# Designing a minibinder against RDF protein

The target is RDF protein: MISEKWLGTIKKGEEALKFIREGLAKLSEDGHPDAGILRTQLRRLACEFRDARDDGSGDSEYREILELAKMVSERLK

The starting binder is: MSESEILRIIIKSLITIKEAVTNLIDEVREKNGGSPSGKRIIKKLKRLRLRAQRILFQTILSLRKENN

Structure prediction before any mutation:
């Protein structure tokens, strides 16, 4: 599914993930005792976000192309 | 910037991710929610939201330890 709203929402999430990565890097440099645990969890979150982004973008775009092809075929009848 | 301030930024960003994921779920429901692919994506997004919520809780606990 690719729309202007979907893309805008994805960019918002990616920006938030960037801020998290930067904060974790700083916590790690400072030796914060929870930095390791948070890093592991947030890395997994980032991977899952990208997977959902790619799945939703690919599925939606492919299905939309198929529906468009069907509509054109019907109109040519 | 203090560790407490960094943790607060991470908390705010996790809240932003939860809101973004809720908006993505709503859009899939509107445009594709009845299809098998739409239901699969919504399930992924709900699991992602739960993970963000768990990490948010962990981060809040870390912030509370900084304030002790």
């Amino acid at each position: 599914m690719i729309s202007e709203k979907w893309l805008g929402t994805i960019k918002k999430g990616e920006e938030a993930l960037k801020f998290i990565r930067e904060g974790l890097a700083k916590l790690s440099e400072d030796g914060h005792p929870d930095a390791g645990i948070l890093r592991t969890q947030l890395r997994r979150l980032a991977c899952e976000f990208r997977d959902a982004r790619d799945d939703g973008s690919g599925d939606s775009e492919y299905r939309e192309i198929l529906e468009l092809a069907k509509m054109v075929s019907e109109r040519l009848k | 910037m203090s560790e407490s301030e960094i943790l607060r930024i991470i908390i705010k960003s996790l809240i932003t991710i939860k809101e973004a994921v809720t908006n993505l779920i709503d859009e899939v429901r509107e445009k594709n929610g009845g299809s098998p692919s739409g239901k699969r994506i919504i399930k992924k997004l709900k699991r992602l939201r739960l993970r963000a919520q768990r990490i948010l809780f962990q981060t809040i606990l870390s912030l509370r330890k900084e304030n002790n």

All structures and outcomes described here are computed predictions, and none has been tested by experiment.

## The first helix and its neighbors

The first variant is A20I + S62K. Binder A20, in the first helix, only grazes target T9 and G13, while binder S62, in the second, hydrogen-bonds to target D34. Predicted affinity goes down sharply, and the model cannot place the binder with confidence. A branched side chain may crowd position 20, or lysine may fit poorly where serine made a short hydrogen bond. The variant does not separate these possibilities.

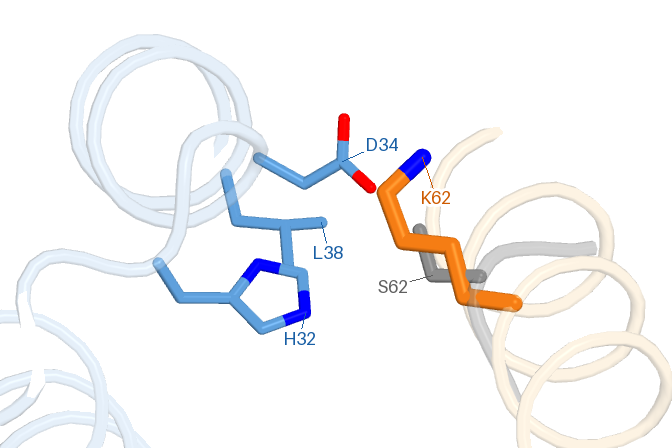
The S62K swap, with the old side chain in gray, the new one in orange, and target H32, D34 and L38 in blue. Throughout, dashed lines are the polar contacts of just the one model drawn; the text follows the consensus of the predictions, so the two can differ.

Next comes E3K + A20T + K44H. Besides A20, it changes binder E3, which lies against target L27, D30 and H32, and binder K44, which forms salt bridges with target D51 and D55. The model expects binding to fall steeply. No reliable complex emerges, so the cause is uncertain, although a mostly neutral histidine would be a poor substitute in those salt bridges.

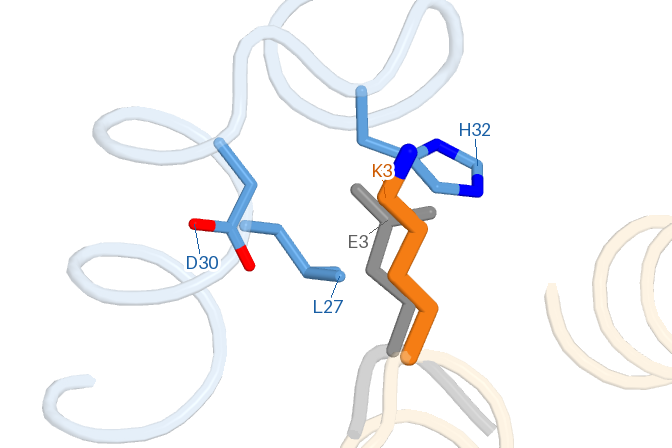
The E3K swap beside target L27, D30 and H32.

In M1G + I17L + A20K, binder M1 starts with only a glancing contact to target K26, binder I17 rests on target A16 and L17, and A20 changes again. Against the starting design, this is predicted to be a much poorer binder. The glycine makes no lasting contact, the leucine meets target G13, L17, L45 and F49, and the lysine lies along target T9 and K12. Every variant that enlarges A20 fares badly, which suggests limited room there, though each carries other swaps.

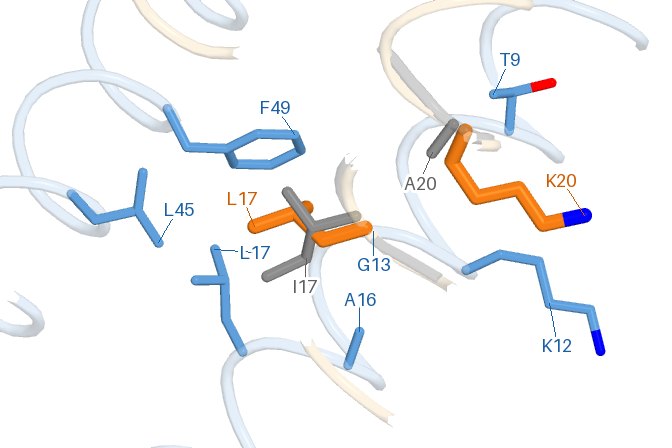
The I17L and A20K swaps among target T9, K12, G13, A16, L17, L45 and F49.

S13F + E27V replaces two polar residues. Binder S13 sits against target A16 and I20, while binder E27 touches target K5 and W6 and hydrogen-bonds to target S3 and the W6 backbone. Predicted affinity drops a long way. The phenylalanine adds target F19, but binder I10 loses target I20, and the valine keeps the packing without the hydrogen bonds. Either crowding or the lost polar contacts could be responsible.

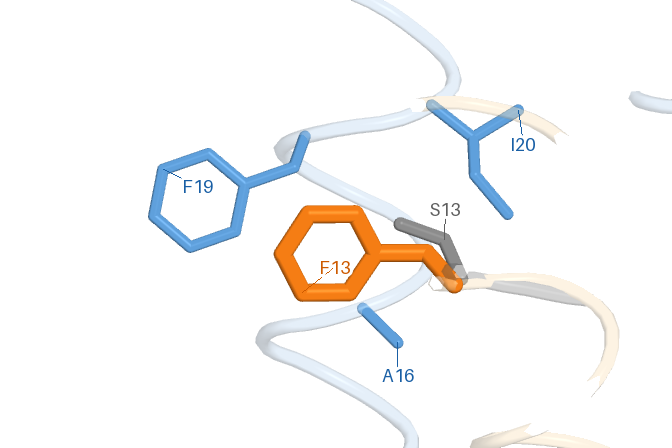
The S13F swap with target A16, F19 and I20.

I17E + L24I + N32Q alters binder I17, on target A16 and L17; binder L24, on target W6, T9 and I10; and the binder's loop residue N32, on target M1. The model expects far weaker binding and finds no dependable arrangement of the two chains. Burying a charge at position 17 is a plausible cause. The starting sequence remains the best design so far.

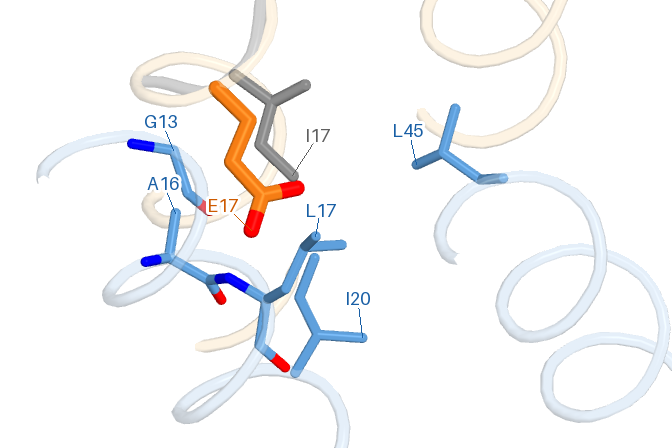
The I17E swap, with the variant laid onto the earlier design's pose, near target G13, A16, L17, I20 and L45.

## The ends and middle of the first helix

E3D shortens the binder's acidic side chain beside target L27, D30 and H32. This variant is predicted to be a much better binder. The aspartate keeps the same neighbors, including the like charge of target D30, and binder L7 now reaches target L27. The shorter side chain may let this end of the helix settle more snugly. E3D is carried forward.

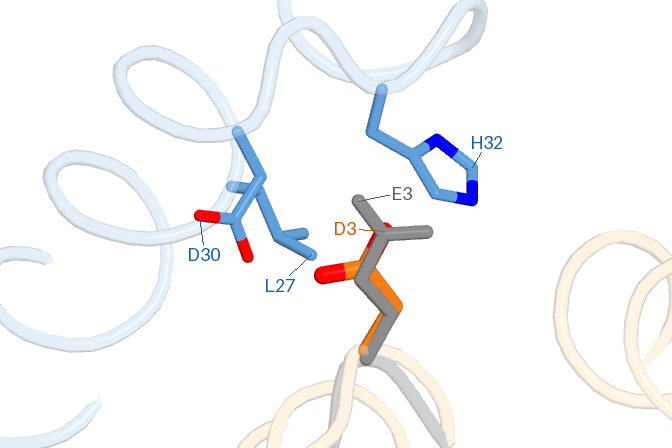
The E3D swap beside target L27, D30 and H32.

E27K + L45V reverses the charge of binder E27, the hydrogen-bond partner of target S3 and W6, and trims binder L45, which brushes target A52. Predicted affinity goes down markedly. Neither new residue holds a stable contact. Binder L24 also loses target T9 and I10, and binder V28 loses target W6, suggesting that the glutamate helps hold this stretch of helix in place.

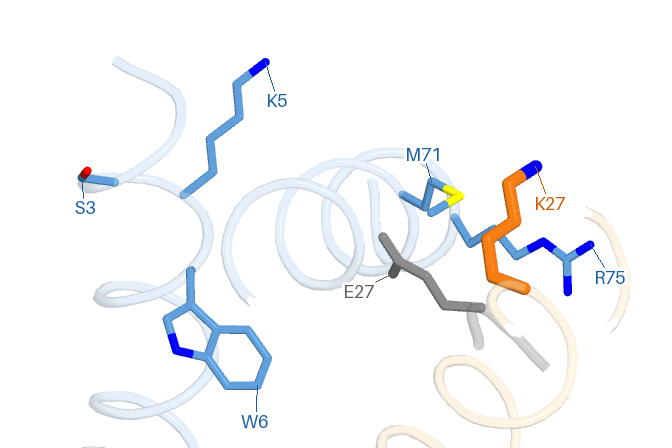
The E27K swap with target S3, K5, W6, M71 and R75.

I10T + L45V pairs the same trim with a change to binder I10, which nestles against target I20, G23 and L24. The model expects binding to fall heavily, and the binder's placement becomes uncertain. A smaller, polar threonine probably suits this nonpolar patch poorly, but L45V appears in both this variant and the previous one and may contribute.

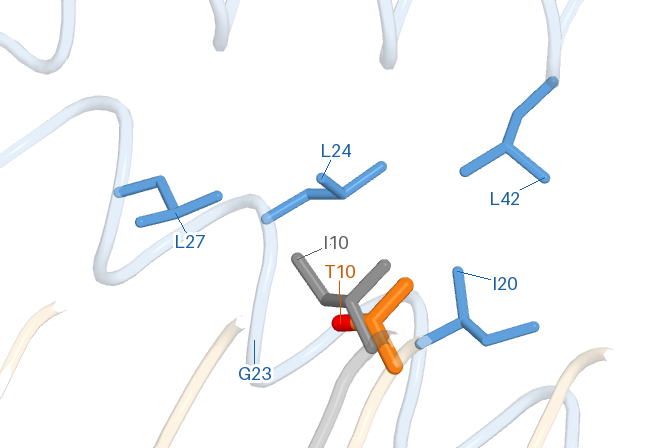
The I10T swap among target I20, G23, L24, L27 and L42.

I17E + N32V returns to binder I17, on target A16 and L17, and to binder N32, which now has no consistent partner. Against the best design so far, it is predicted to bind far more weakly. The glutamate touches target G13 and L17, and the valine reaches target L68, while binder E27 loses target K5 and its bond to the W6 backbone. A carboxylate among nonpolar groups is again a likely burden.

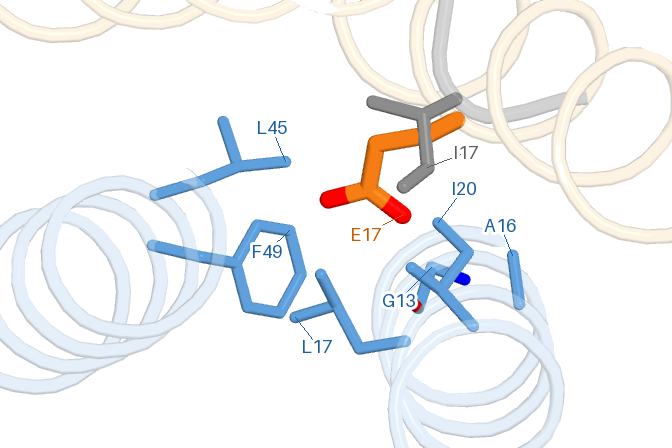
The I17E swap among target G13, A16, L17, I20, L45 and F49.

L24Q puts an amide in place of the binder leucine that covers target W6, T9 and I10. Predicted affinity falls sharply. The glutamine retains only target W6, and farther along the helix binder L7 and I10 lose target L27 and L24, respectively. Because the swap stands alone, it is good evidence that position 24 matters, probably through hydrophobic packing.

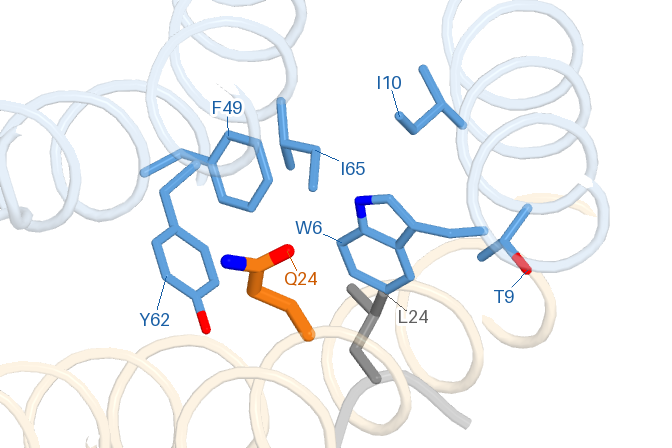
The L24Q swap with target W6, T9, I10, F49, Y62 and I65.

## Across both helices

L14N + R51M changes binder L14, which contacts target I20, and binder R51, which lies along target R44, L45 and E48 and forms a salt bridge with E48. The model expects a large loss of binding. The asparagine hardly reaches the target, while the methionine keeps the arginine's packing but cannot pair with a charge. Lost hydrophobic contact and the missing salt bridge may both count.

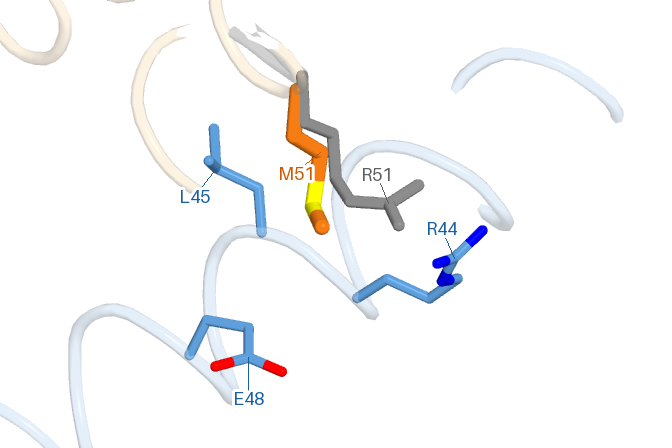
The R51M swap, with the old binder laid onto the new pose, beside target R44, L45 and E48.

D3L removes the charge from binder D3, which touches target L27 and H32 as well as the negatively charged D30. The result is predicted to be a much poorer binder. The leucine stays against target D30 and H32 but loses target L27. Relieving an apparent repulsion is thus no guarantee of improvement, and the compact shape of aspartate may matter more. Its general ability to stabilize the start of a helix could also help.

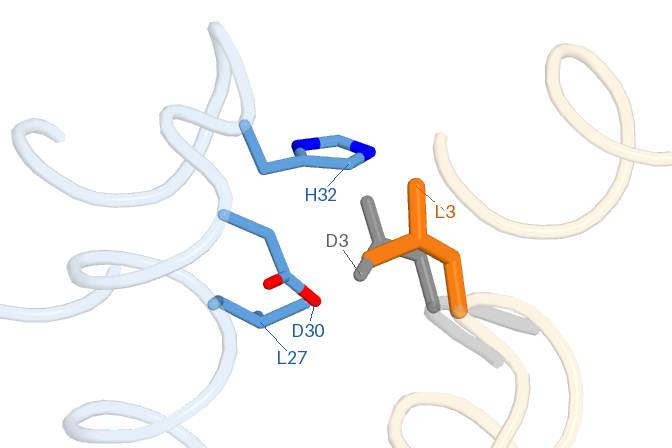
The D3L swap beside target L27, D30 and H32.

N23V + L48A changes binder N23, which skims target T9, and binder L48, which presses on target L45, E48 and F49. Predicted affinity goes up. The valine makes firmer contact with target T9, and the alanine touches only target E48. Binder V21 and L24 now reach target F49, although binder E27 loses its contacts with target W6. Less bulk at position 48 may let the first helix close in, but neither swap can be credited alone. Both are carried forward.

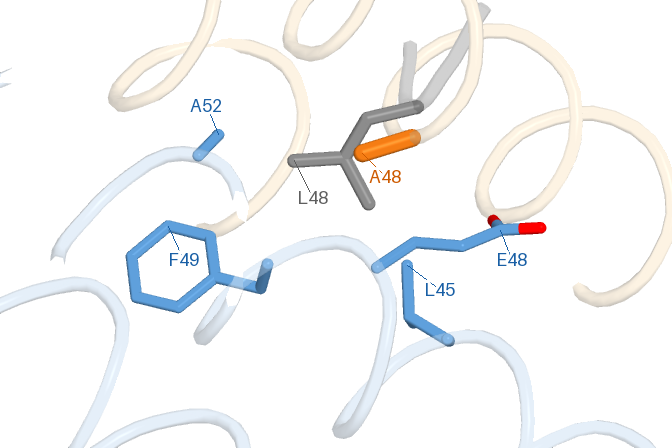
The L48A swap with target L45, E48, F49 and A52.

In I17V + I41T + R54K, binder I17 starts on target A16 and L17, binder I41 lies on target D55 and G56, and binder R54 has no regular partner. The model expects binding to rise. The valine keeps the same neighbors, and the lysine just grazes target Q41. The threonine hydrogen-bonds to target D55, including through the backbone, and binder R40 gains packing on that aspartate. A hydroxyl plausibly suits this acidic edge better than a hydrocarbon does. All three swaps join the best design so far.

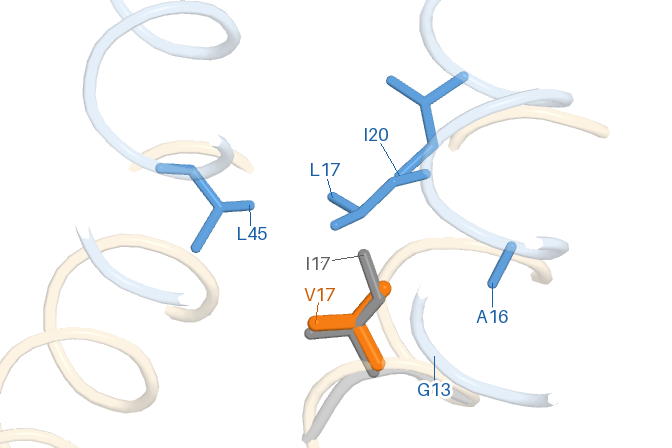
The I17V swap among target G13, A16, L17, I20 and L45.

## The polar edges of the interface

V23Y + T41I enlarges binder V23, on target T9, and restores isoleucine in place of the threonine bonded to target D55. Against the best design so far, this is predicted to be a poorer binder. The tyrosine reaches target K5 as well as T9. The isoleucine touches target D55 and G56 without hydrogen bonds, and binder R40 loses its packing on D55. This supports a role for T41, although the tyrosine may share the blame.

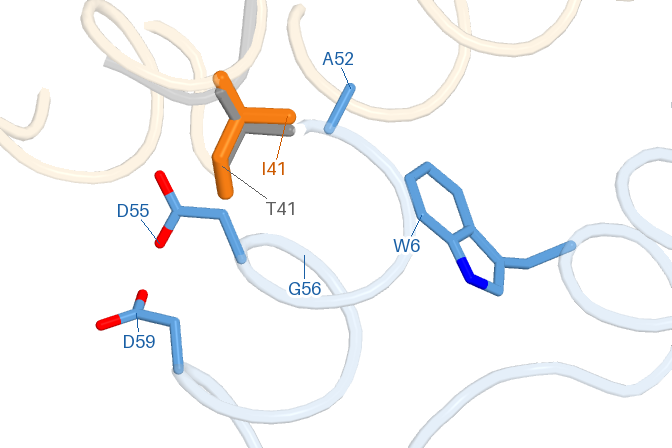
The T41I swap with target W6, A52, D55, G56 and D59.

D3I + R51Q replaces binder D3, beside target L27, D30 and H32, and binder R51, which now hydrogen-bonds to target Q41 in addition to pairing with target E48. Predicted affinity goes down steeply. The isoleucine keeps the aspartate's neighbors, but the glutamine touches only target L45. The arginine's lost polar contacts are a likely cost, and the earlier D3L result makes position 3 suspect too.

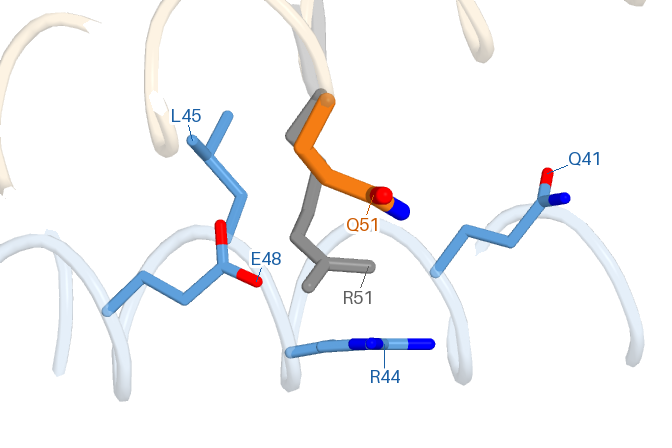
The R51Q swap beside target Q41, R44, L45 and E48.

E27R + K31E reverses two charges. Binder E27 currently hydrogen-bonds to target S3 and rests on target W6, while binder K31 lightly brushes target S3. The model expects binding to fall greatly. The arginine meets target W6 and I65 without the S3 bond, and the new glutamate only skims target E61, Y62 and I65. Binder V17 loses target A16, and binder L24 loses target T9 and F49, so the first helix appears to shift.

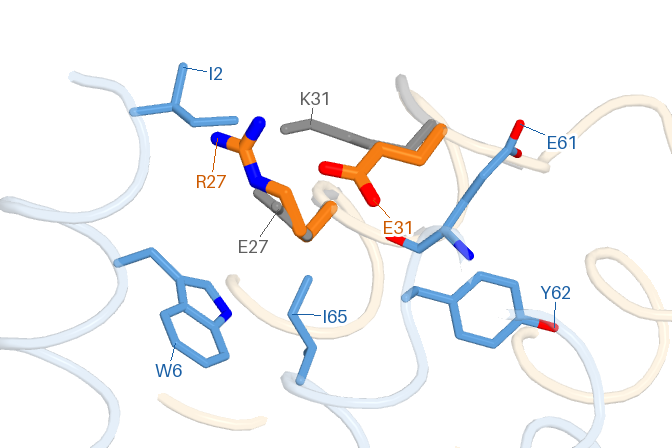
The E27R and K31E swaps, with the old binder laid onto the new pose, near target I2, W6, E61, Y62 and I65.

E27K + R51K places lysines where binder E27 bonds to target S3 and binder R51 engages target Q41 and E48. It is predicted to make a far poorer binder. Binder K27 lies on target W6 and I65, and binder V17 and L24 lose the same contacts as in the previous variant. Binder K51 keeps the bond to target Q41 but not the salt bridge to target E48. Either swap could explain the decline, and positive charge alone does not seem to reproduce arginine's reach.

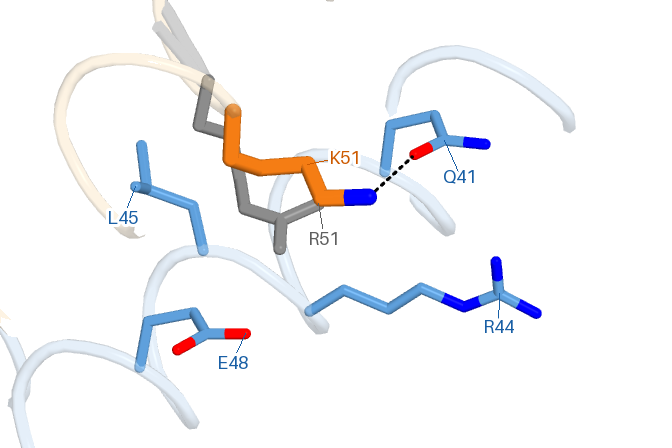
The R51K swap beside target Q41, R44, L45 and E48.

## The interface as a whole

The best design overall carries E3D + I17V + N23V + I41T + L48A + R54K. It is predicted to bind far better than the starting design, and its interface is modelled with confidence.

Its sequence is: MSDSEILRIIIKSLITVKEAVTVLIDEVREKNGGSPSGKRTIKKLKRARLRAQKILFQTILSLRKENN

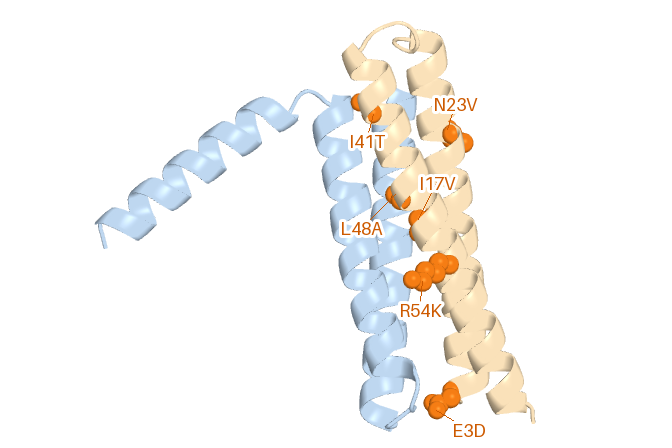
The whole final complex, with the target in pale blue, the binder in pale orange, and the side chains that differ from the start as orange spheres.

The predictions favor a largely nonpolar face on the binder's first helix. Binder I10 and L14 cover target I20, binder V17 meets target A16 and L17, and binder L24 sits among target W6, T9, I10 and F49. Small residues appear to suit binder positions 13 and 20, and valine at 23 is favored together with alanine at 48. The clearest preferences, because single swaps test them, are leucine at 24 and aspartate at 3.

Around this core, the predictions favor specific polar partners: binder E27 for target S3, binder T41 for target D55, and binder R51 for target Q41 and E48. The best design also retains binder R40 and K44 at the acidic patch of target D51 and D55, and binder S62 and K65 at target D34, although R40 and K65 are never varied.

The predictions disfavor a large hydrophobic residue at binder position 3 and an amide at 24. Less certainly, because these swaps come in combination, they argue against polar residues at 10 and 14, a negative charge at 17, added bulk at 13 or 20, and replacing E27 or R51.